User: The target here is an HMA domain-containing protein from Bacillota, a small fold of helices and strands from a family best known for binding metal ions. The binder is a nanobody, and I'd like to learn which changes improve it.
Target sequence: MKEIKIHIEGMKCEGCVNRVKNVIGSLKDVSTYDVSLENKELVATVKKEKVIPEILSKIDALGFTASVEE
Starting nanobody: QVQLVESGGGLVQAGGSLRLSCAASGRTSYIAGMGWFRQAPGKERESVAAISIGGSRIHYADSVKGRFTISRDNSKNTVYLQMNSLKPEDTAVYYCAAAYSYAGLSEAAYKYWGQGTQVTVSS

Predicted structure:
């Protein structure tokens, strides 16, 4: 398993955070996740690296801009 | 650490069509957007089209709207540019580019670039 940090621009309130949590929580290859409004960040543990494009795609579909932090 | 290889360029008569392909390899899991750019001899490189990882955001330069279509195949890390109704002004080297943060047609956001494929449109 691998921990990743994803920066998310566009989240303005807890409603935005909840929308992100809902779409990420639907992904079976994501074991844990936490979304911080203050840090503009998703921290997730992934079972397979190929789920990362799915995470980015889901966040893109919500209208936010996401990028993996290294 | 992302390699991009363009293909599909060539010589075509005005009014014709070409389909460009760009295959990404290497560390592709972090790609958030891909785009096409072009450069004619003696001119600055310009944006053509861009698409986000999920396909929900697509941007075109005004000069190609209605004639060019960008699309992608997520399972193969491949992006396409369908070029219809080609004009001599479309003659250029076409470059594929990739970004870790989608910023539409903003060239500065694109960190990884292919070698380019030549498109020549004869009158």
């Amino acid at each position: 398993m691998k921990e990743i940090k994803i920066h998310i621009e566009g989240m303005k309130c807890e409603g935005c955070v909840n929308r992100v949590k809902n779409v990420i929580g639907s992904l079976k290859d994501v074991s844990t996740y936490d979304v911080s409004l203050e840090n503009k960040e998703l921290v997730a543990t992934v079972k397979k690296e190929k789920v990362i494009p799915e995470i980015l795609s889901k966040i893109d579909a919500l209208g936010f801009t996401a990028s993996v932090e290294e | 650490q992302v390699q991009l290889v363009e293909s599909g360029g060539g010589l075509v008569q005005a009014g014709g069509s070409l389909r460009l392909s760009c295959a990404a390899s290497g560390r592709t899991s972090y790609i958030a957007g891909m785009g096409w750019f072009r450069q004619a001899p003696g001119k600055e490189r310009e944006s053509v089209a861009a698409i986000s990882i999920g396909g929900s955001r697509i941007h075109y330069a005004d000069s190609v709207k209605g004639r060019f279509t960008i699309s992608r195949d997520n399972s193969k890390n491949t992006v396409y540019l369908q070029m219809n109704s080609l004009k001599p002004e479309d003659t250029a080297v076409y470059y594929c580019a990739a970004a870790y943060s989608y910023a539409g047609l903003s060239e500065a956001a694109y960190k990884y670039w292919g070698q380019g494929t030549q498109v020549t449109v004869s009158s």
Where does the nanobody sit, and how far can we trust what we say about it?

Expert: It sits on a helix running through target Glu49, Pro53, Leu56 and Asp60, on the loop at Gly63 and Phe64, and on strand residues such as Lys2 and Thr65. Numbers count straight along each chain, not by an antibody scheme. In the starting model, binder Arg57 in CDR2 forms a salt bridge with target Asp60 and hydrogen bonds around Phe64 and Thr65, while Ser52 and Ser56 also hydrogen-bond to Asp60. Ile53 rests against Leu56. In CDR1, Tyr30 bonds to Lys2 and lies against Ile52 and Val68, Ser29 touches Glu49 and Pro53, and Arg27 pairs with Glu70. All of this is computed: the structures are models, and each verdict on binding is a prediction drawn from them, not a measurement.

User: The first step combines Ile31Pro in CDR1 with Ser56Tyr in CDR2. How does it fare?

Expert: It is strongly disfavored by the calculation, so the starting design remains the running best. Ile31 has only slight contact with target Leu56, and Pro31 has none. Tyr56 does lie against Asp60 and Ala61, but the serine side chain's hydrogen bond to Asp60 gives way to one from the binder's backbone. Meanwhile Arg27 loses its salt bridge with Glu70, and Ser29 loses Glu49 and Pro53. The added bulk at 56 probably doesn't repay those losses, though the two swaps can't be separated.

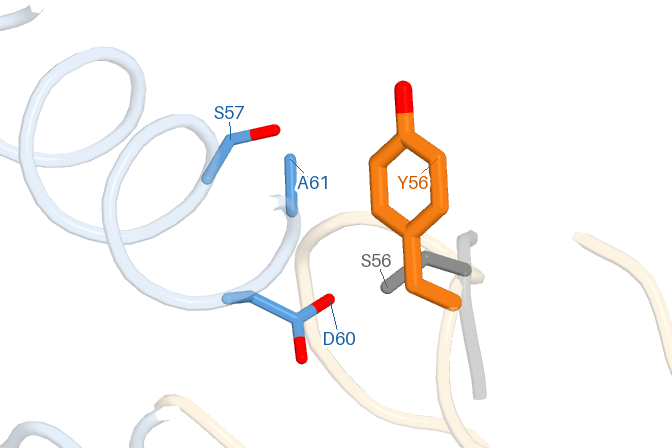
Close-up of Ser56Tyr near target Ser57, Asp60 and Ala61, with the old side chain gray, the new one orange and the target's residues blue. These views use one predicted model apiece and draw its polar contacts as dashes; a bond that most other predictions lack is treated as absent in the text.

User: Next, on the starting design, come Tyr30Phe in CDR1, Gly55Asn and Arg57Pro in CDR2, and Tyr100Asp in CDR3.

Expert: Predicted affinity is much lower, and nothing is carried forward. The model can't place this variant reliably, so its new contacts can't be read. What is at stake is clearer: Tyr30's bond to target Lys2, and Arg57's salt bridge with Asp60. Gly55 and Tyr100 have only light contacts. Proline carries no charge to offer Asp60, which may be part of the problem, but four swaps share the result.

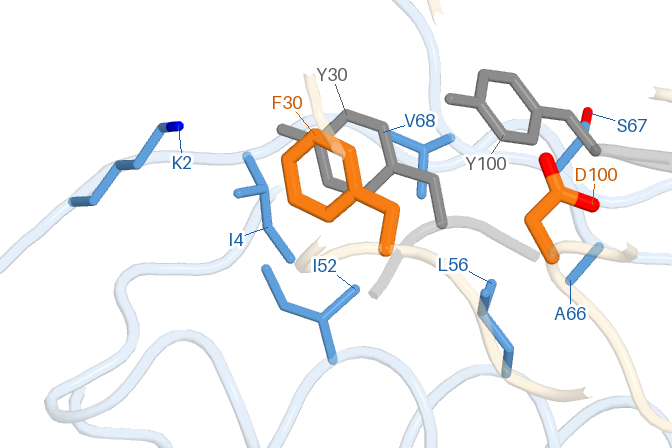
Close-up of Tyr30Phe and Tyr100Asp, with target Lys2, Ile52, Leu56 and Val68 among the residues drawn.

User: Another step on the same design: Tyr30Phe again, now with Gly54Leu, Arg57Gln and Tyr100Gln.

Expert: This is a far poorer predicted binder, and the starting design stays in place. Again the modelled pose is too uncertain to show what replaces the old contacts. Gln57 is polar but uncharged, so it can't restore the salt bridge Arg57 makes with target Asp60; that is a plausible contributor, not a proven cause. Leu54 also puts a bulky side chain where glycine has none, near Ser57 and Asp60.

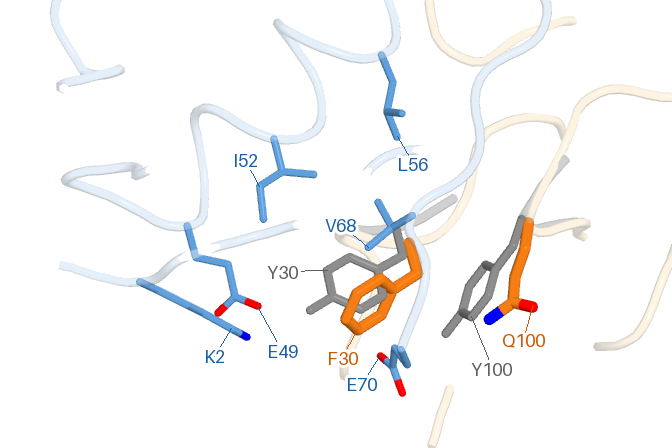
Close-up of Tyr30Phe and Tyr100Gln, laid onto the earlier design's pose, near target Lys2, Glu49, Ile52 and Val68.

User: What about two CDR1 swaps on the starting design, Ser29Leu and Ala32Ser?

Expert: The pair is disfavored by the calculation, by a plain margin, and is dropped. Leu29 touches the same target residues as Ser29, Glu49 and Pro53. Ser32 even gains a hydrogen bond to the backbone of Ala66, where Ala32 has only faint contact. However, neighboring Tyr30 loses its bond to Lys2, and that lost polar contact may outweigh the gain.

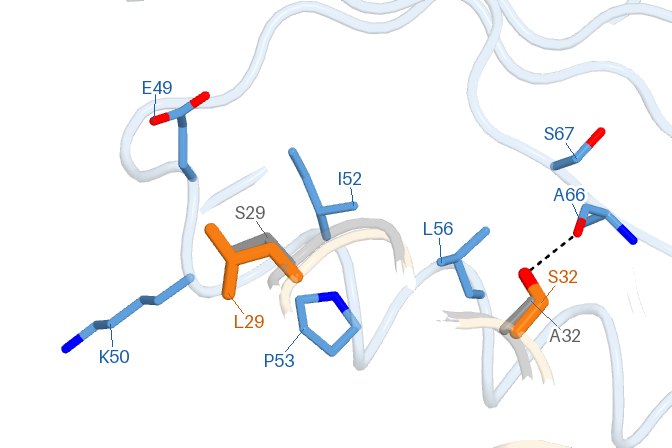
Close-up of Ser29Leu and Ala32Ser near target Glu49, Pro53, Leu56 and Ala66.

User: Now Ser29Tyr in CDR1 with Gly54Ala in CDR2, still on the starting design?

Expert: The pair is predicted to stabilize the complex, plainly so, and both swaps enter the running best. Tyr29 reaches target Lys50 as well as Glu49 and Pro53. Ala54 lies against Ser57, Asp60 and Ala61, and its backbone hydrogen-bonds to Asp60; Gly54 merely grazes this area. Ile53 gains contact with Asp60, though Arg27 loses its salt bridge with Glu70. The larger surface at 29 and the small methyl at 54 probably both help, but neither is tested alone.

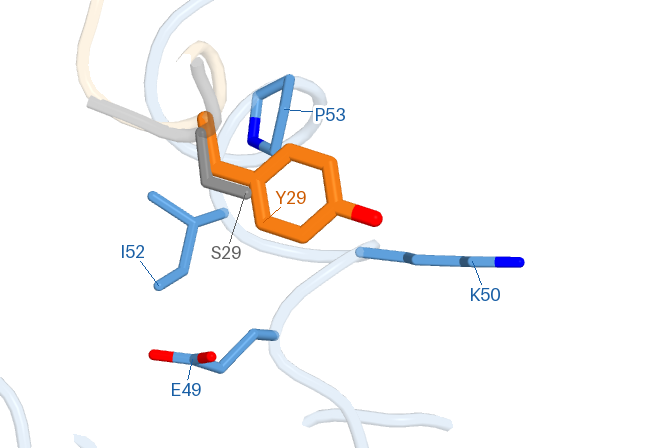
Close-up of Ser29Tyr near target Glu49, Lys50, Ile52 and Pro53.

User: On that new design, Ser52Pro in CDR2 goes in with Tyr102Gln in CDR3. What happens?

Expert: The complex is predicted to be strongly destabilized, and the running best is unchanged. No dependable placement emerges for the variant. Before the swaps, Ser52 hydrogen-bonds to target Asp60, and Tyr102 lightly touches Thr65. Proline lacks serine's hydroxyl, so a lost bond to Asp60 is a reasonable suspicion, with the share due to Gln102 unknown.

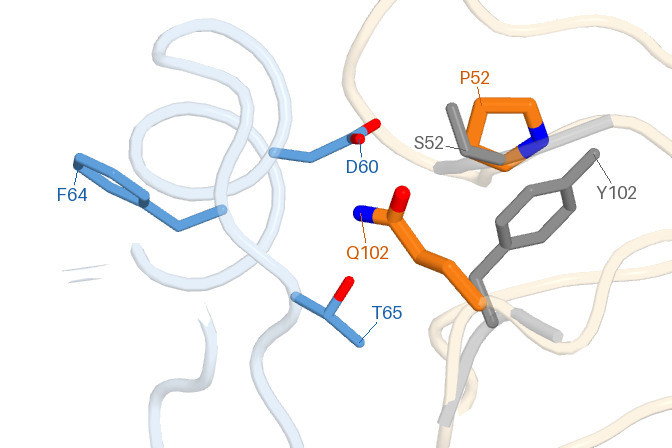
Close-up of Tyr102Gln and Ser52Pro, laid onto the earlier design's pose, near target Asp60, Phe64 and Thr65.

User: Then Tyr29Leu and Ala54Asn, both at positions already altered?

Expert: Predicted affinity is much lower, so Tyr29 and Ala54 stay. Leu29 still touches target Glu49, Lys50 and Pro53, so the contact list shows no loss there. At 54, Asn54 bonds to Ser57 but gives up the backbone bond to Asp60 and the contact with Ala61. Ile53 also loses Pro53 and Asp60. The larger, polar asparagine may disturb this stretch, but the loss of the aromatic ring at 29 could matter too.

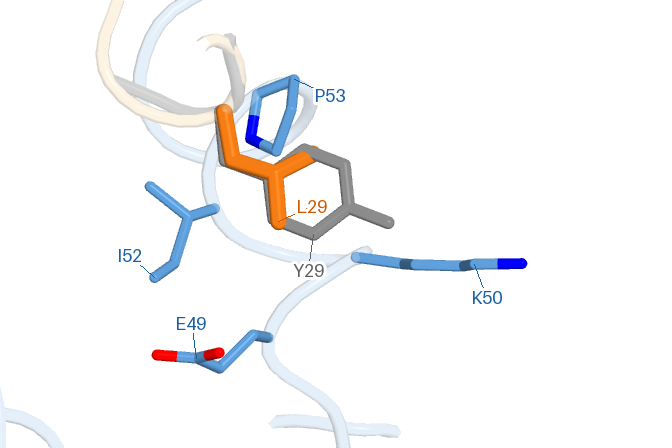
Close-up of Tyr29Leu near target Glu49, Lys50, Ile52 and Pro53.

User: The next step has four swaps: Tyr29Phe, Ile53Tyr, Arg57Lys and Tyr102Pro.

Expert: The calculation strongly disfavors this set, and none of it is kept. The variant has no pose firm enough to interpret. In the running best, Ile53 nestles among target Pro53, Leu56, Ser57 and Asp60, and a much larger tyrosine may not fit there. Tyr102Pro also removes an aromatic ring near Thr65. Phe29 and Lys57 are milder changes, but this step can't say how either behaves by itself.

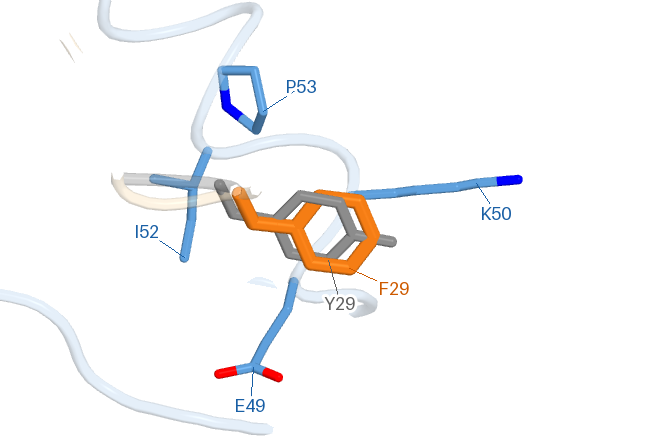
Close-up of Tyr29Phe near target Glu49, Lys50, Ile52 and Pro53.

User: How about a subtler change at 53, Ile53Leu, together with Ser101Pro in CDR3?

Expert: It is a far poorer predicted binder, and Ile53 and Ser101 remain. Leucine is as greasy as isoleucine and about the same size, so simple chemistry doesn't account for the drop. Ser101 only skims target Thr65, Ala66 and Ser67. With the modelled interface unresolved, the contacts can't say which swap does the harm.

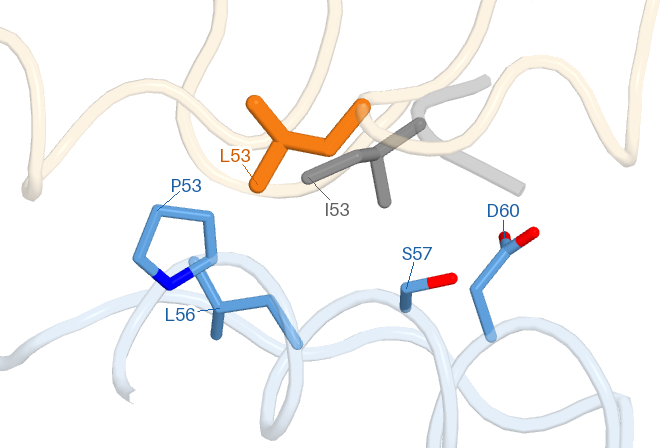
Close-up of Ile53Leu near target Pro53, Leu56, Ser57 and Asp60.

User: Tyr29Phe and Arg57Lys return, this time with Ala32Thr in CDR1 and Tyr100Arg in CDR3.

Expert: The set is favored by the calculation, by a plain margin, and all four swaps join the running best. Phe29 keeps Tyr29's contacts with target Glu49, Lys50 and Pro53. Lys57 keeps the salt bridge with Asp60 and the bond to Phe64's backbone, though not the one to Thr65. Thr32 reaches Leu56, Arg100 bonds to Val68's backbone, and Ile53 adds a backbone bond to Asp60. These added contacts fit the better prediction, but credit can't be divided among the four.

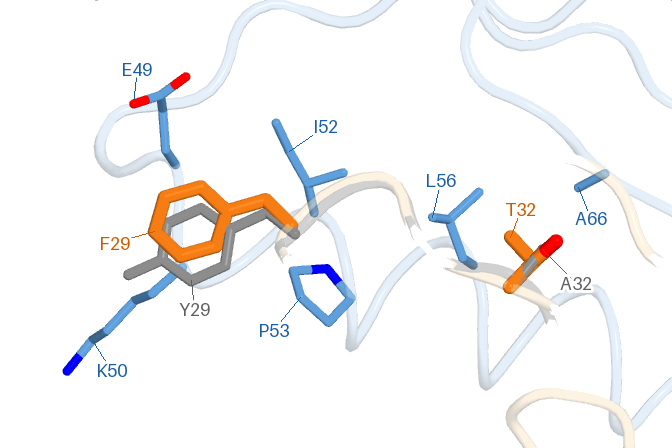
Close-up of Tyr29Phe and Ala32Thr near target Glu49, Lys50, Pro53, Leu56 and Ala66.

User: From there, Phe29Ile and Ile53Asn?

Expert: Together they are predicted to destabilize the complex, and by a lot, so both are discarded. Ile29 loses target Lys50 while keeping Glu49 and Pro53. Asn53 is left with only weak contact with Pro53, Leu56, Ser57 and Asp60, and its backbone bond to Asp60 disappears. A polar side chain probably suits the greasy surface of Pro53 and Leu56 poorly, although the change at 29 may contribute.

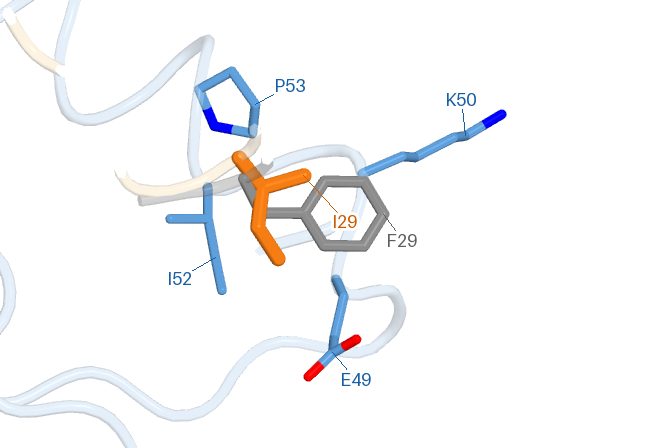
Close-up of Phe29Ile near target Glu49, Lys50, Ile52 and Pro53.

User: Next up are Tyr30Arg in CDR1 and Ser56Pro in CDR2.

Expert: Predicted affinity falls sharply, and the running best holds. The variant can't be positioned with confidence. Beforehand, Tyr30 bonds to target Lys2 and lies against Ile52 and Val68, while Ser56 bonds to Asp60 through both side chain and backbone contacts. Arginine would put a positive charge near positive Lys2, a likely drawback, but Pro56 also removes a hydroxyl, and the two effects are entangled.

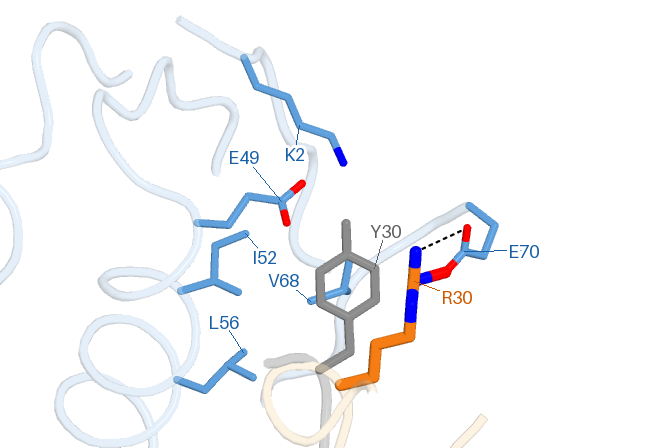
Close-up of Tyr30Arg near target Lys2, Glu49, Ile52 and Val68.

User: Now a single swap, Gly33Asp in CDR1. What does it do?

Expert: It is a plainly better predicted binder and becomes part of the running best. Being alone, it earns the credit, yet the contacts don't explain why. Neither Gly33 nor Asp33 steadily touches the target. Elsewhere Lys57 gains contact with target Thr65, while Thr32 loses Leu56 and Arg100 loses its bond to Val68's backbone.

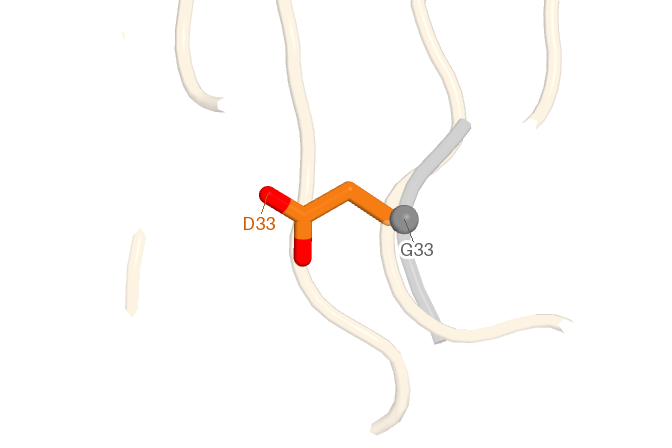
Close-up of Gly33Asp, with no target residue close enough to be drawn.

User: Then four more: Tyr30Phe, Ser52Gly, Ser56Leu and Tyr102Leu.

Expert: The calculation disfavors them heavily, and all four are left out. Once more there is no trustworthy pose to inspect. The swaps strip hydroxyls from Tyr30, which bonds to target Lys2 and Glu49, and from Ser52 and Ser56, which bond to Asp60. Tyr102 also loses its ring beside Thr65. Losing so much polar bonding is a likely reason, without singling out one position.

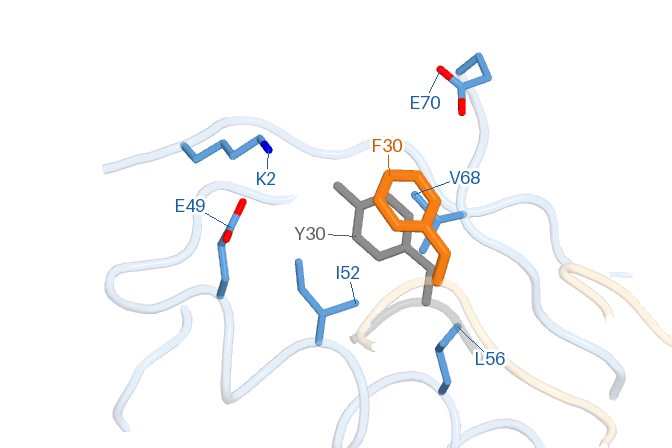
Close-up of Tyr30Phe near target Lys2, Glu49, Ile52 and Val68.

User: And Ser52Asn by itself?

Expert: On its own, this swap makes a far poorer predicted binder, so Ser52 stays. Ser52 hydrogen-bonds to target Asp60; what Asn52 does instead is not resolved. Asparagine is also polar, so polarity alone doesn't seem to be enough. Its larger size may be the difficulty.

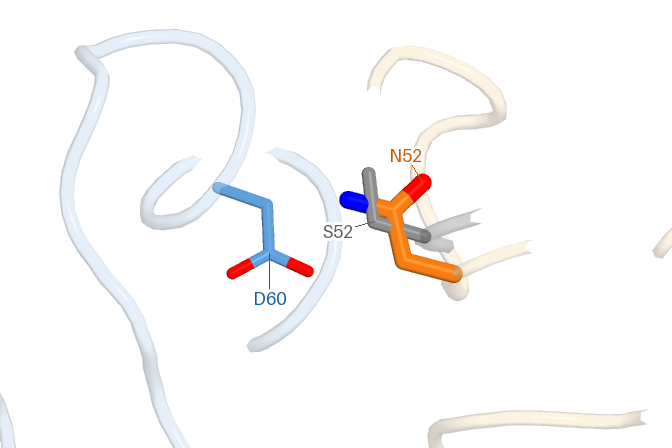
Close-up of Ser52Asn near target Asp60.

User: What if Lys57Arg puts the original residue back at 57?

Expert: Predicted affinity is about the same, so Lys57 is retained. In the model, Arg57 still lies against target Thr65 but lacks the salt bridge with Asp60 and the bond to Phe64's backbone that Lys57 makes. The contacts alone would suggest a loss, so they don't explain the tie. Both residues are positively charged, which may be why they are interchangeable here.

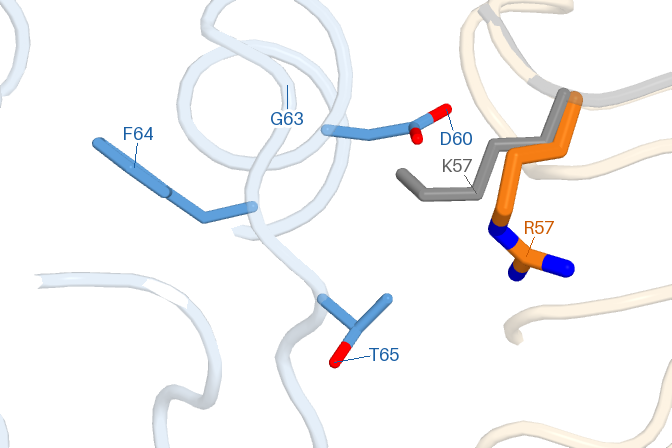
Close-up of Lys57Arg near target Asp60, Gly63, Phe64 and Thr65.

User: So which design comes out on top overall?

Expert: The one completed by Gly33Asp, which is predicted to be a far better binder than the start. It carries Phe29, Thr32, Asp33, Ala54, Lys57 and Arg100.
Best design: QVQLVESGGGLVQAGGSLRLSCAASGRTFYITDMGWFRQAPGKERESVAAISIAGSKIHYADSVKGRFTISRDNSKNTVYLQMNSLKPEDTAVYYCAAARSYAGLSEAAYKYWGQGTQVTVSS

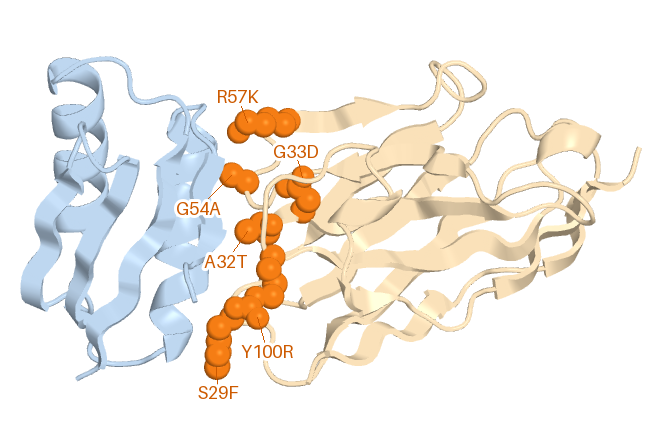
The whole complex, with the target pale blue, the binder pale orange and the side chains that differ from the start shown as orange spheres.

User: What, then, does this target want from a binder?

Expert: The predictions favor a CDR2 built around target Asp60. Position 52 calls for serine: asparagine alone is strongly disfavored, and proline and glycine fail in combinations. Serine is also the best choice seen at 56, where tyrosine, proline and leucine all sit in losing sets. Position 57 wants a positive charge, from lysine or arginine. At 53, isoleucine suits the greasy patch of Pro53 and Leu56, and tyrosine, leucine and asparagine are best avoided. Small alanine at 54 appears in a winning pair, while leucine and asparagine appear in losing sets.

In CDR1, an aromatic residue at 29 looks best against Glu49, Lys50 and Pro53; leucine and isoleucine fare worse, though always alongside other swaps. Tyr30 is worth keeping for its ring against Ile52 and Val68 and its bonds to Lys2 and Glu49, since phenylalanine and arginine occur only in losing sets. Asp33 helps by itself, for reasons the contacts don't show. Thr32 and Arg100 arrive in a winning group, so their own value is unsettled. In CDR3, Tyr102 beside Thr65 is the safer choice over glutamine, proline or leucine. Whether any of these designs truly binds is still unknown.